The target is Activator of Hsp90 ATPase homologue 1/2-like C-terminal domain-containing protein, from Luteibacter.

Target sequence: MPRVTVTYHFAHPAKVVHAAWLDQDTAGQWLFATPEGRMLEVAIDPRIGGSFRIVERRAEGDILHTGTYWEIAPPTVLEFTFQVPHYDKDAVQVRIGIVDVNGGCHLTLNHEVAEPAREAVEQGWRTIFENLDRMLSRGPNLR

Starting nanobody binder, numbered sequentially along the chain: QVQLQESGGGLVQAGGSLRLSCAASGNISISRITGWYRQAPGKEREFVAAILRDDDTVYADSVKGRFTISRDNAKNTVYLQMNSLKPEDTAVYYCASGLGRYWGQGTQVTVSS

This is the structural model for those sequences.
């Protein structure tokens, strides 16, 4: 299966970025969030064999993002199956590696994808990482 | 409405110590991921330290060995003990909880040589 690789630099430690993926309280602000969407459900069972459900109401319907965790090794590794049933896509494997670097951390995501979807998947994840970066850097004058 | 309140800032000589407090009120719990950020004049805000839900901690390299973050759940308060302070630690220090969902208004720390 072909894979898409997306990389992103965060000005935050790997431990913080890794924890954000598994934090039920805040995941709905960035993970699979769209500008016009409204999160309806964010449920995360953060253990190997646990599952996640993230449902966002969008113009095209209520979009479920779901999967099962295969590896959780903070702060460096997160691996899970990923499916968005609305688009009738089979579940795929996503693997995330995070390493501390000077001034923050470097995240590398690998996602199984069929060729026609490569660019859309890359852009989708890059947007999601930009959302996380914005949330972590929000500051006291927001909300 | 501010529901995180920082305190303990002030003027201190290089080599000195300060203890910052971040007290949460209302329905905010500091058992969430809670941390400290700082912003010096003319610089971008930067990460200082965080305490995770399981009490594991993480520090910026520039403060490791000098700063200690801790949490008192009974008082709903997070602390930052700052030792061996340097002029480059001069900044406004902000408490943030919930990975940036809640922020305090900041407390000034000024370290003179």
């Amino acid at each position: 299966m072909p894979r898409v690789t997306v990389t992103y630099h965060f000005a935050h430690p790997a431990k913080v970025v890794h924890a954000a993926w598994l934090d039920q309280d805040t995941a709905g602000q960035w993970l699979f969030a769209t500008p016009e969407g409204r999160m309806l459900e964010v449920a995360i069972d953060p253990r190997i064999g646990g599952s996640f459900r993230i449902v966002e109401r969008r113009a095209e319907g209520d979009i479920l993002h779901t999967g099962t965790y295969w590896e959780i090794a903070p702060p460096t590794v997160l691996e899970f199956t990923f499916q968005v049933p609305h688009y009738d896509k089979d579940a795929v494997q996503v693997r995330i590696g995070i390493v501390d670097v000077n001034g923050g951390c470097h995240l590398t995501l690998n996602h199984e994808v069929a060729e026609p979807a490569r660019e859309a998947v890359e852009q989708g994840w890059r947007t999601i990482f930009e959302n996380l970066d914005r949330m972590l850097s929000r500051g006291p004058n927001l909300r | 409405q501010v529901q995180l309140q920082e305190s303990g800032g002030g003027l201190v000589q290089a080599g000195g110590s300060l203890r910052l407090s971040c007290a949460a009120s209302g329905n905010i719990s500091i058992s969430r991921i809670t941390g400290w950020y700082r912003q010096a004049p003319g610089k971008e805000r930067e990460f200082v330290a965080a305490i995770l839900r399981d009490d594991d901690t993480v520090y910026a390299d520039s403060v490791k060995g000098r700063f200690t973050i801790s949490r008192d759940n009974a008082k709903n308060t997070v602390y930052l003990q700052m030792n061996s302070l340097k002029p480059e630690d001069t900044a406004v220090y902000y408490c943030a909880s919930g990975l940036g969902r809640y922020w305090g208004q900041g407390t000034q720390v000024t370290v003179s040589s």

All structures and binding effects described here come from computation, and none has been measured.

## Round 1: Position 58

Problem: What happens when the binder swaps V to T at position 58, in CDR2?

Solution: The swap is predicted to improve binding and becomes the baseline, the design on which further swaps are made. Both side chains rest against target P13 and K15. Threonine keeps valine's shape but adds a hydroxyl, which may suit a spot beside a charged residue, though the unchanged contacts do not explain the gain.

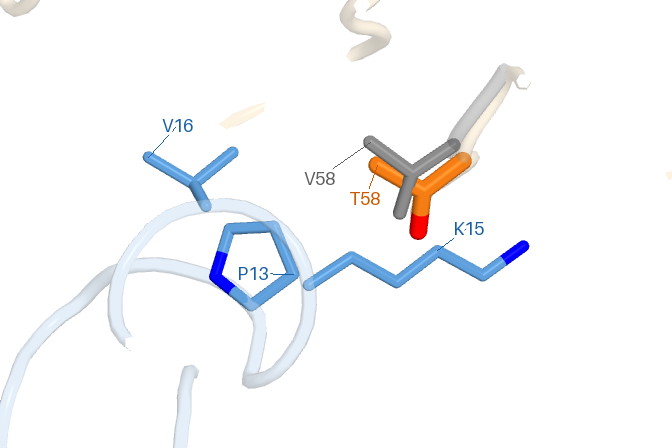
V (gray) to T (orange) at position 58, with target P13, K15 and V16 in blue. Only one of the repeated predictions is pictured each time, with dashes for its possible hydrogen bonds; a bond that most other predictions lack is treated as absent in the text.

## Round 2: Position 58

Problem: How does T to I at position 58 compare?

Solution: Computed binding goes down sharply, so T58 stays. Threonine sits against target P13 and K15, whereas the isoleucine variant cannot be placed reliably on the target. The site may lack room for a larger branched side chain.

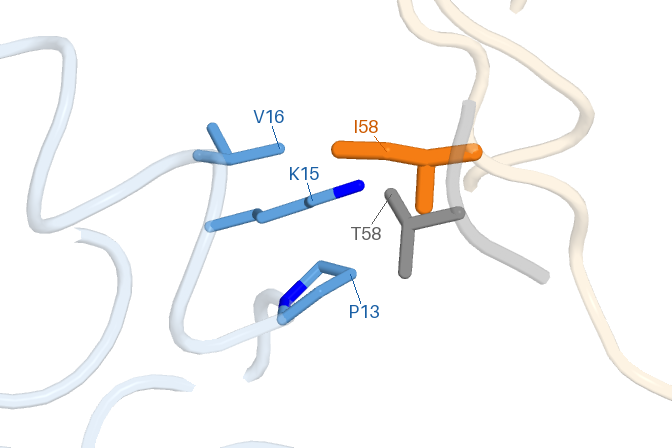
T to I at position 58, with target P13, K15 and V16.

## Round 3: Position 100

Problem: In CDR3, what follows from G to Y at position 100?

Solution: This swap is expected to reduce affinity greatly, and G100 is kept. Glycine only grazes target M135 and R138, while tyrosine lies against target V16 and L136. New contact need not help: fitting the ring may distort a loop that relies on glycine's small size or flexibility.

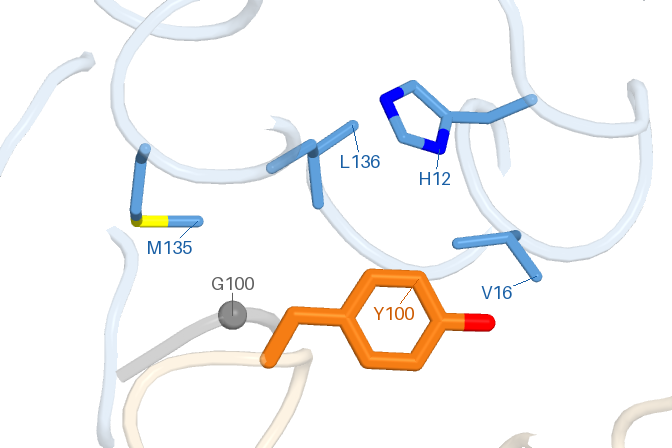
G to Y at position 100, with target H12, V16, M135 and L136.

## Round 4: Position 99

Problem: Does L to I at position 99, an exchange of isomers in CDR3, matter?

Solution: It is predicted to impair binding severely, so L99 remains. Both isomers contact target A20, D23, M135 and L136, a mostly hydrophobic patch, but binder R101 loses its backbone hydrogen bond to target R138. Isoleucine branches closer to the backbone, which may shift the neighboring stretch of loop.

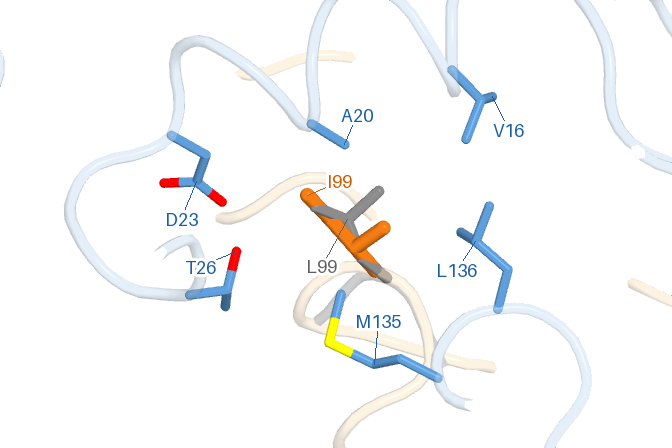
L to I at position 99, with target residues including A20, D23, M135 and L136.

## Round 5: Position 57

Problem: What does T to Y at position 57 do in CDR2?

Solution: Computed binding goes down, and the baseline stands. Either residue makes a backbone hydrogen bond to target K15, so the ring adds no contact of its own. Binder L52 gains packing against that lysine, but binder R101 loses its backbone bond to target R138, possibly the costlier change.

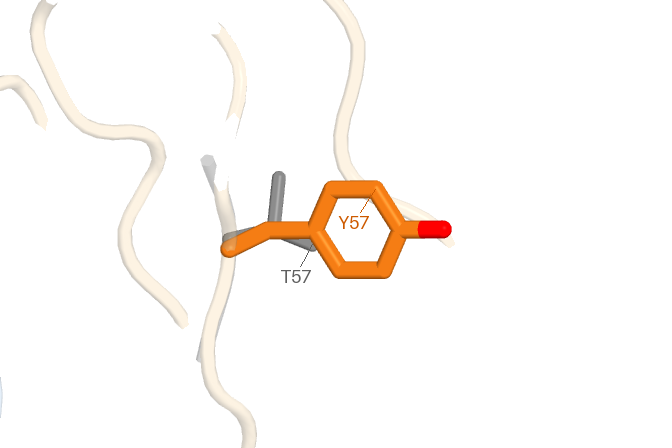
T to Y at position 57, with no target residue near enough to draw.

## Round 6: Position 100

Problem: How does CDR3 respond to G to D at position 100?

Solution: The swap is expected to reduce affinity substantially and is dropped. Glycine lightly brushes target M135 and R138; with aspartate, no dependable binding arrangement emerges. Since both an aromatic and an acidic replacement fare poorly, the likelier problem is losing glycine itself.

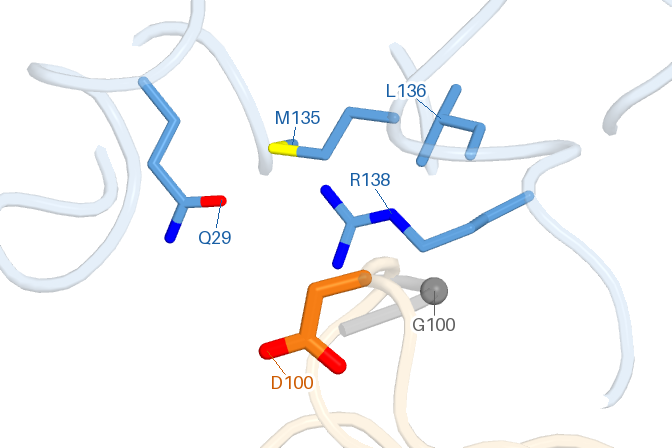
G to D at position 100, overlaid on the baseline's pose, with target Q29, M135, L136 and R138.

## Round 7: Position 99

Problem: What comes of a shorter side chain, L to V at position 99?

Solution: Computed binding falls steeply, leaving L99 in place. Valine still meets target A20, M135 and L136 but no longer reaches D23. Binder W103 gains a hydrogen bond to the backbone of target R138, while binder R101 loses its own bond to that residue. Valine branches early, as isoleucine does, suggesting that shape matters here along with hydrophobicity.

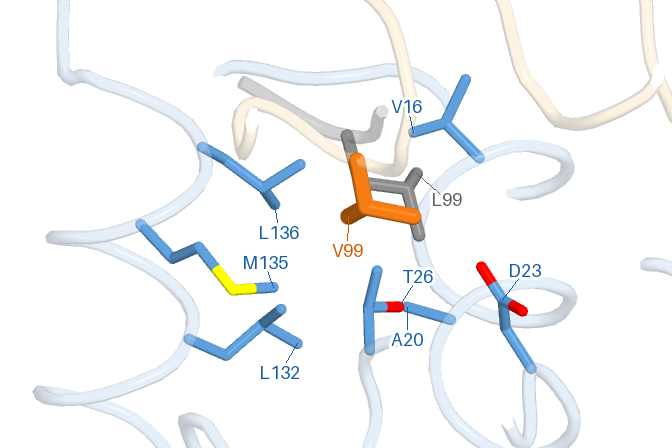
L to V at position 99, with target residues including A20, D23, M135 and L136.

## Round 8: Position 98

Problem: What is the effect of adding a methyl group to CDR3, with G to A at position 98?

Solution: Alanine is predicted to impair binding and is not adopted. Both residues make only glancing contact with target T26, so the contacts offer no explanation. The loop may favor a backbone shape that glycine adopts more easily.

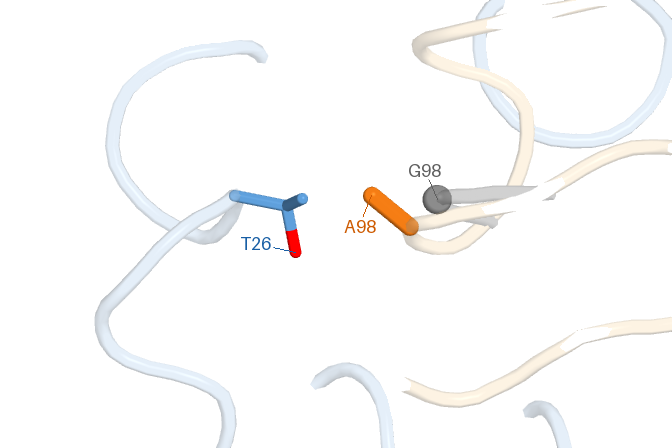
G to A at position 98, with target T26.

## Round 9: Position 52

Problem: In CDR2, how does L to I at position 52 fare?

Solution: It is expected to reduce affinity markedly, so L52 is retained. Leucine just skims target K15, whereas isoleucine presses against target K15 and A19. Meanwhile, binder L99 loses contact with target D23. Closer packing on this helix may leave the rest of the binder less well seated.

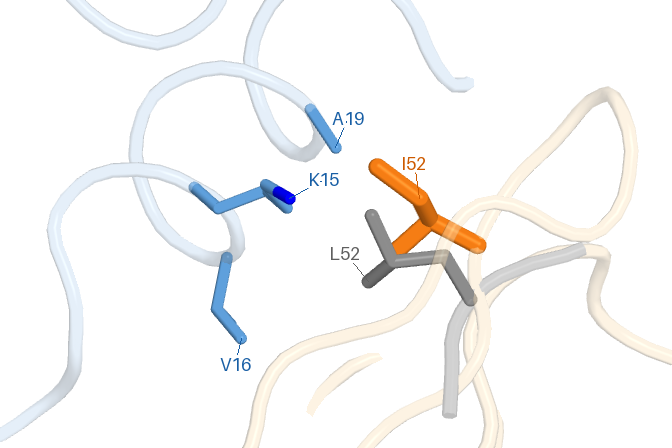
L to I at position 52, with target K15, V16 and A19.

## Round 10: Position 33

Problem: What about I to L at position 33, in CDR1?

Solution: Computed binding drops a long way, and I33 stays. Isoleucine hardly contacts target A19, yet the leucine variant has no trustworthy placement on the target. So faint a contact cannot explain the loss; isoleucine may instead support the binder's own loop structure.

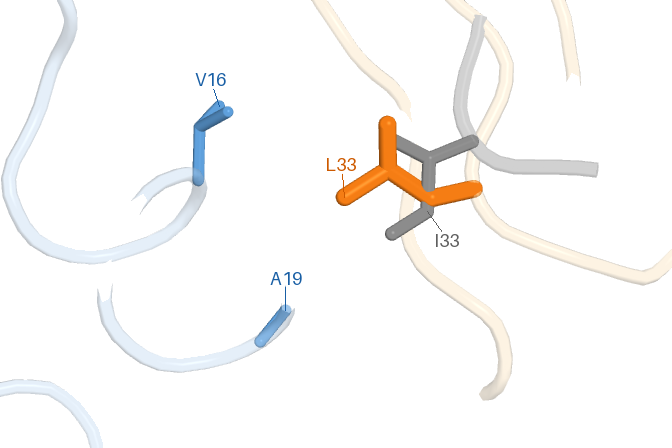
I to L at position 33, with target V16 and A19.

## Round 11: Position 101

Problem: What happens when CDR3 gives up a charge, with R to L at position 101?

Solution: The swap is expected to enhance affinity, and L101 joins T58 in the baseline. Arginine's contact is a backbone hydrogen bond to target R138. Leucine keeps it and adds packing against target T26 and Q29. The benefit may come from that added contact, from removing a positive charge near the target's arginine, or from both.

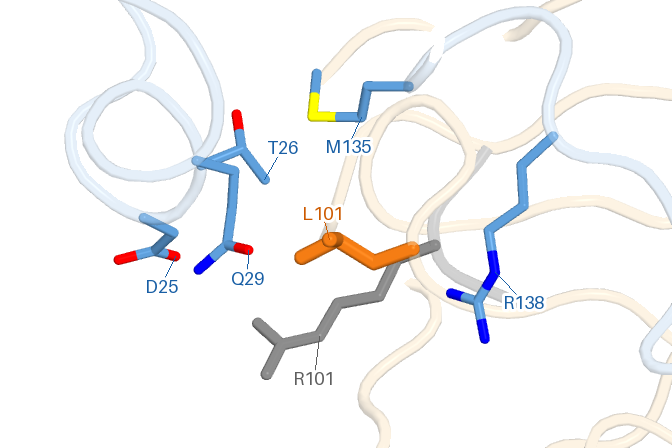
R to L at position 101, with target D25, T26, Q29, M135 and R138.

## Round 12: Position 53

Problem: Where does R to Q at position 53, in CDR2, leave the design?

Solution: Computed binding is about the same, and the baseline keeps R53. Arginine forms salt bridges with target D23 and D25, while glutamine only brushes target A19 and D23. Elsewhere, binder F47 picks up target V16 and binder L99 loses target D23. The salt bridges may add little net benefit, since charged groups must give up water to pair.

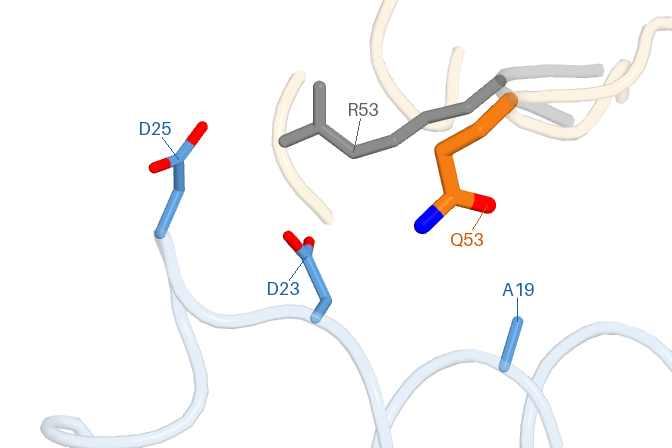
R to Q at position 53, with target A19, D23 and D25.

## Round 13: Position 32

Problem: What does R to G at position 32 do in CDR1?

Solution: Computed binding goes up, and G32 enters the baseline. Arginine's salt bridge to target D25 disappears, and glycine makes no lasting contact. However, binder I33 and L52 now pack against target A19, and binder F47 against target V16. Binder L99 loses target D23, and binder L101 loses target T26. Glycine may let the binder settle onto the helix's hydrophobic face, outweighing these losses.

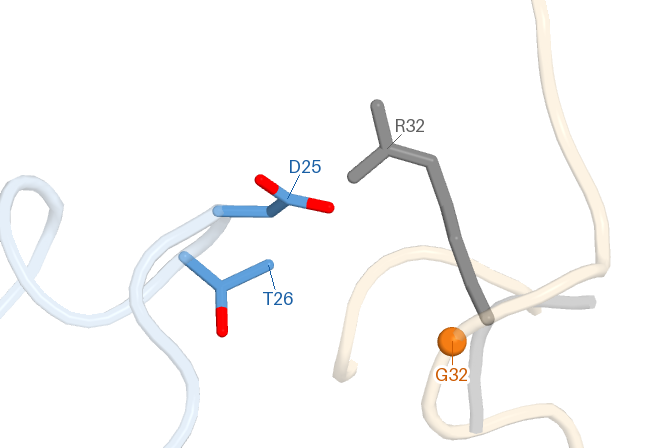
R to G at position 32, with target D25 and T26.

## Round 14: Position 56

Problem: How does a longer acid, D to E at position 56, behave in CDR2?

Solution: Predicted affinity is essentially unchanged, so D56 remains. Aspartate both packs against target K15 and forms a salt bridge with it; glutamate keeps only the bridge. The flexible lysine can probably reach either acid.

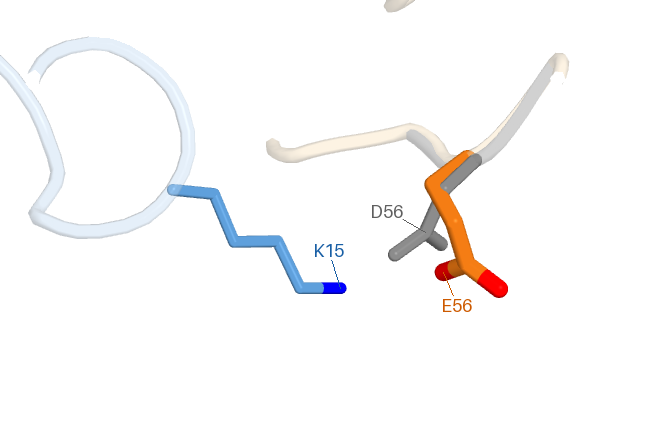
D to E at position 56, with target K15.

## Round 15: Position 101

Problem: What results from a polar side chain in CDR3, with L to N at position 101?

Solution: Computed binding holds roughly level, and L101 is kept. In this baseline, leucine lies against target Q29 and M135, while asparagine instead hydrogen bonds to target Q29 and R138. The site appears to accept either packing or polar contacts from a modest, uncharged side chain.

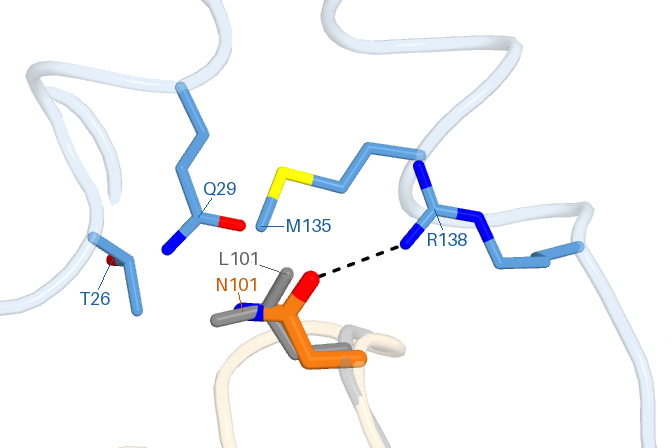
L to N at position 101, with target T26, Q29, M135 and R138.

## Round 16: Position 99

Problem: How does L to K at position 99 play out?

Solution: Lysine is predicted to impair binding heavily and is discarded. Leucine nestles among target A20, T26, M135 and L136, whereas the lysine variant finds no reliable pose. Burying a charge in this largely nonpolar patch is probably costly, as is losing leucine's shape.

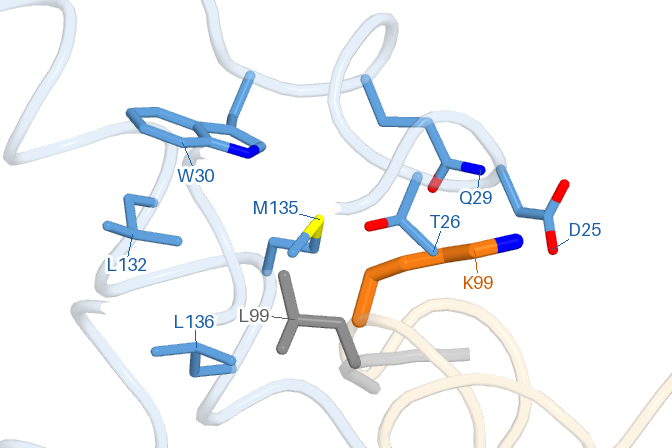
L to K at position 99, with target residues including T26, W30, L132, M135 and L136.

## Round 17: Position 58

Problem: With G32 and L101 now in the binder, what does reverting T to V at position 58 do?

Solution: Affinity is expected to stay about the same, and T58 is retained. Both residues contact target P13 and K15, although binder L101 loses target M135 with the reversion. Threonine's earlier advantage seems to depend on the rest of the binder.

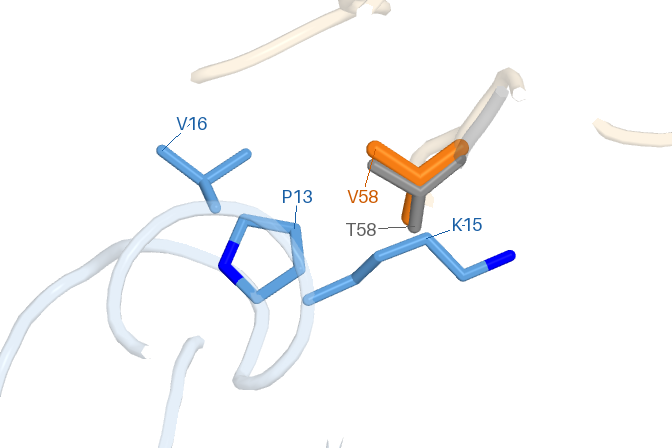
T to V at position 58, with target P13, K15 and V16.

## The resulting design

The best design combines V to T at position 58, R to L at position 101 and R to G at position 32. It is predicted to bind far better than the starting nanobody, with a confidently modelled interface.

Final sequence: QVQLQESGGGLVQAGGSLRLSCAASGNISISGITGWYRQAPGKEREFVAAILRDDDTTYADSVKGRFTISRDNAKNTVYLQMNSLKPEDTAVYYCASGLGLYWGQGTQVTVSS

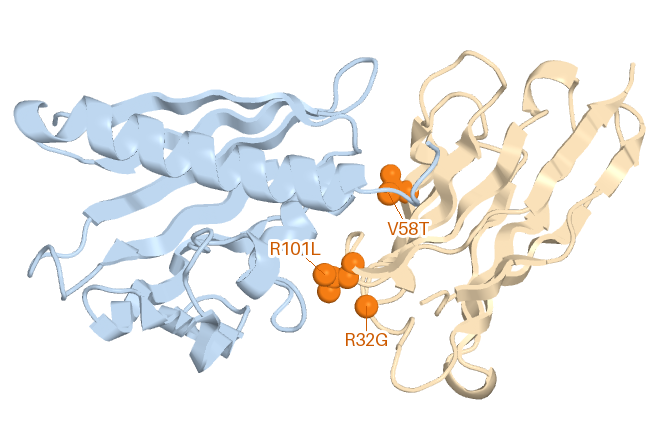
The final complex, with the target pale blue, the binder pale orange and the changes at positions 32, 58 and 101 as orange spheres.

## What the predictions favor

The predictions favor a binder that covers the hydrophobic surface formed by target V16, A19, A20, M135 and L136. Leucine at binder position 99 is central, with binder I33 and L52 on target A19 and binder F47 on target P13 and V16. Around target K15, they favor an acid at binder position 56, a backbone hydrogen bond from 57, and a small threonine or valine at 58. Position 101 does well with uncharged leucine or asparagine.

The binder's framework also contributes: Y37 meets target H12, R45 bonds to the backbone of target S137, and Y94 and W103 rest on the target loop around P140. These positions and F47 are never varied, so their preferences remain untested.

Salt bridges to target D23 and D25 appear dispensable, at least from one arginine at a time: glycine outperforms arginine at binder position 32, and glutamine roughly matches it at 53. The predictions argue against replacing the binder's glycines at 98 and 100, placing tyrosine at 57 or isoleucine at 58, putting valine or lysine at 99, and treating leucine and isoleucine as interchangeable at 33, 52 or 99.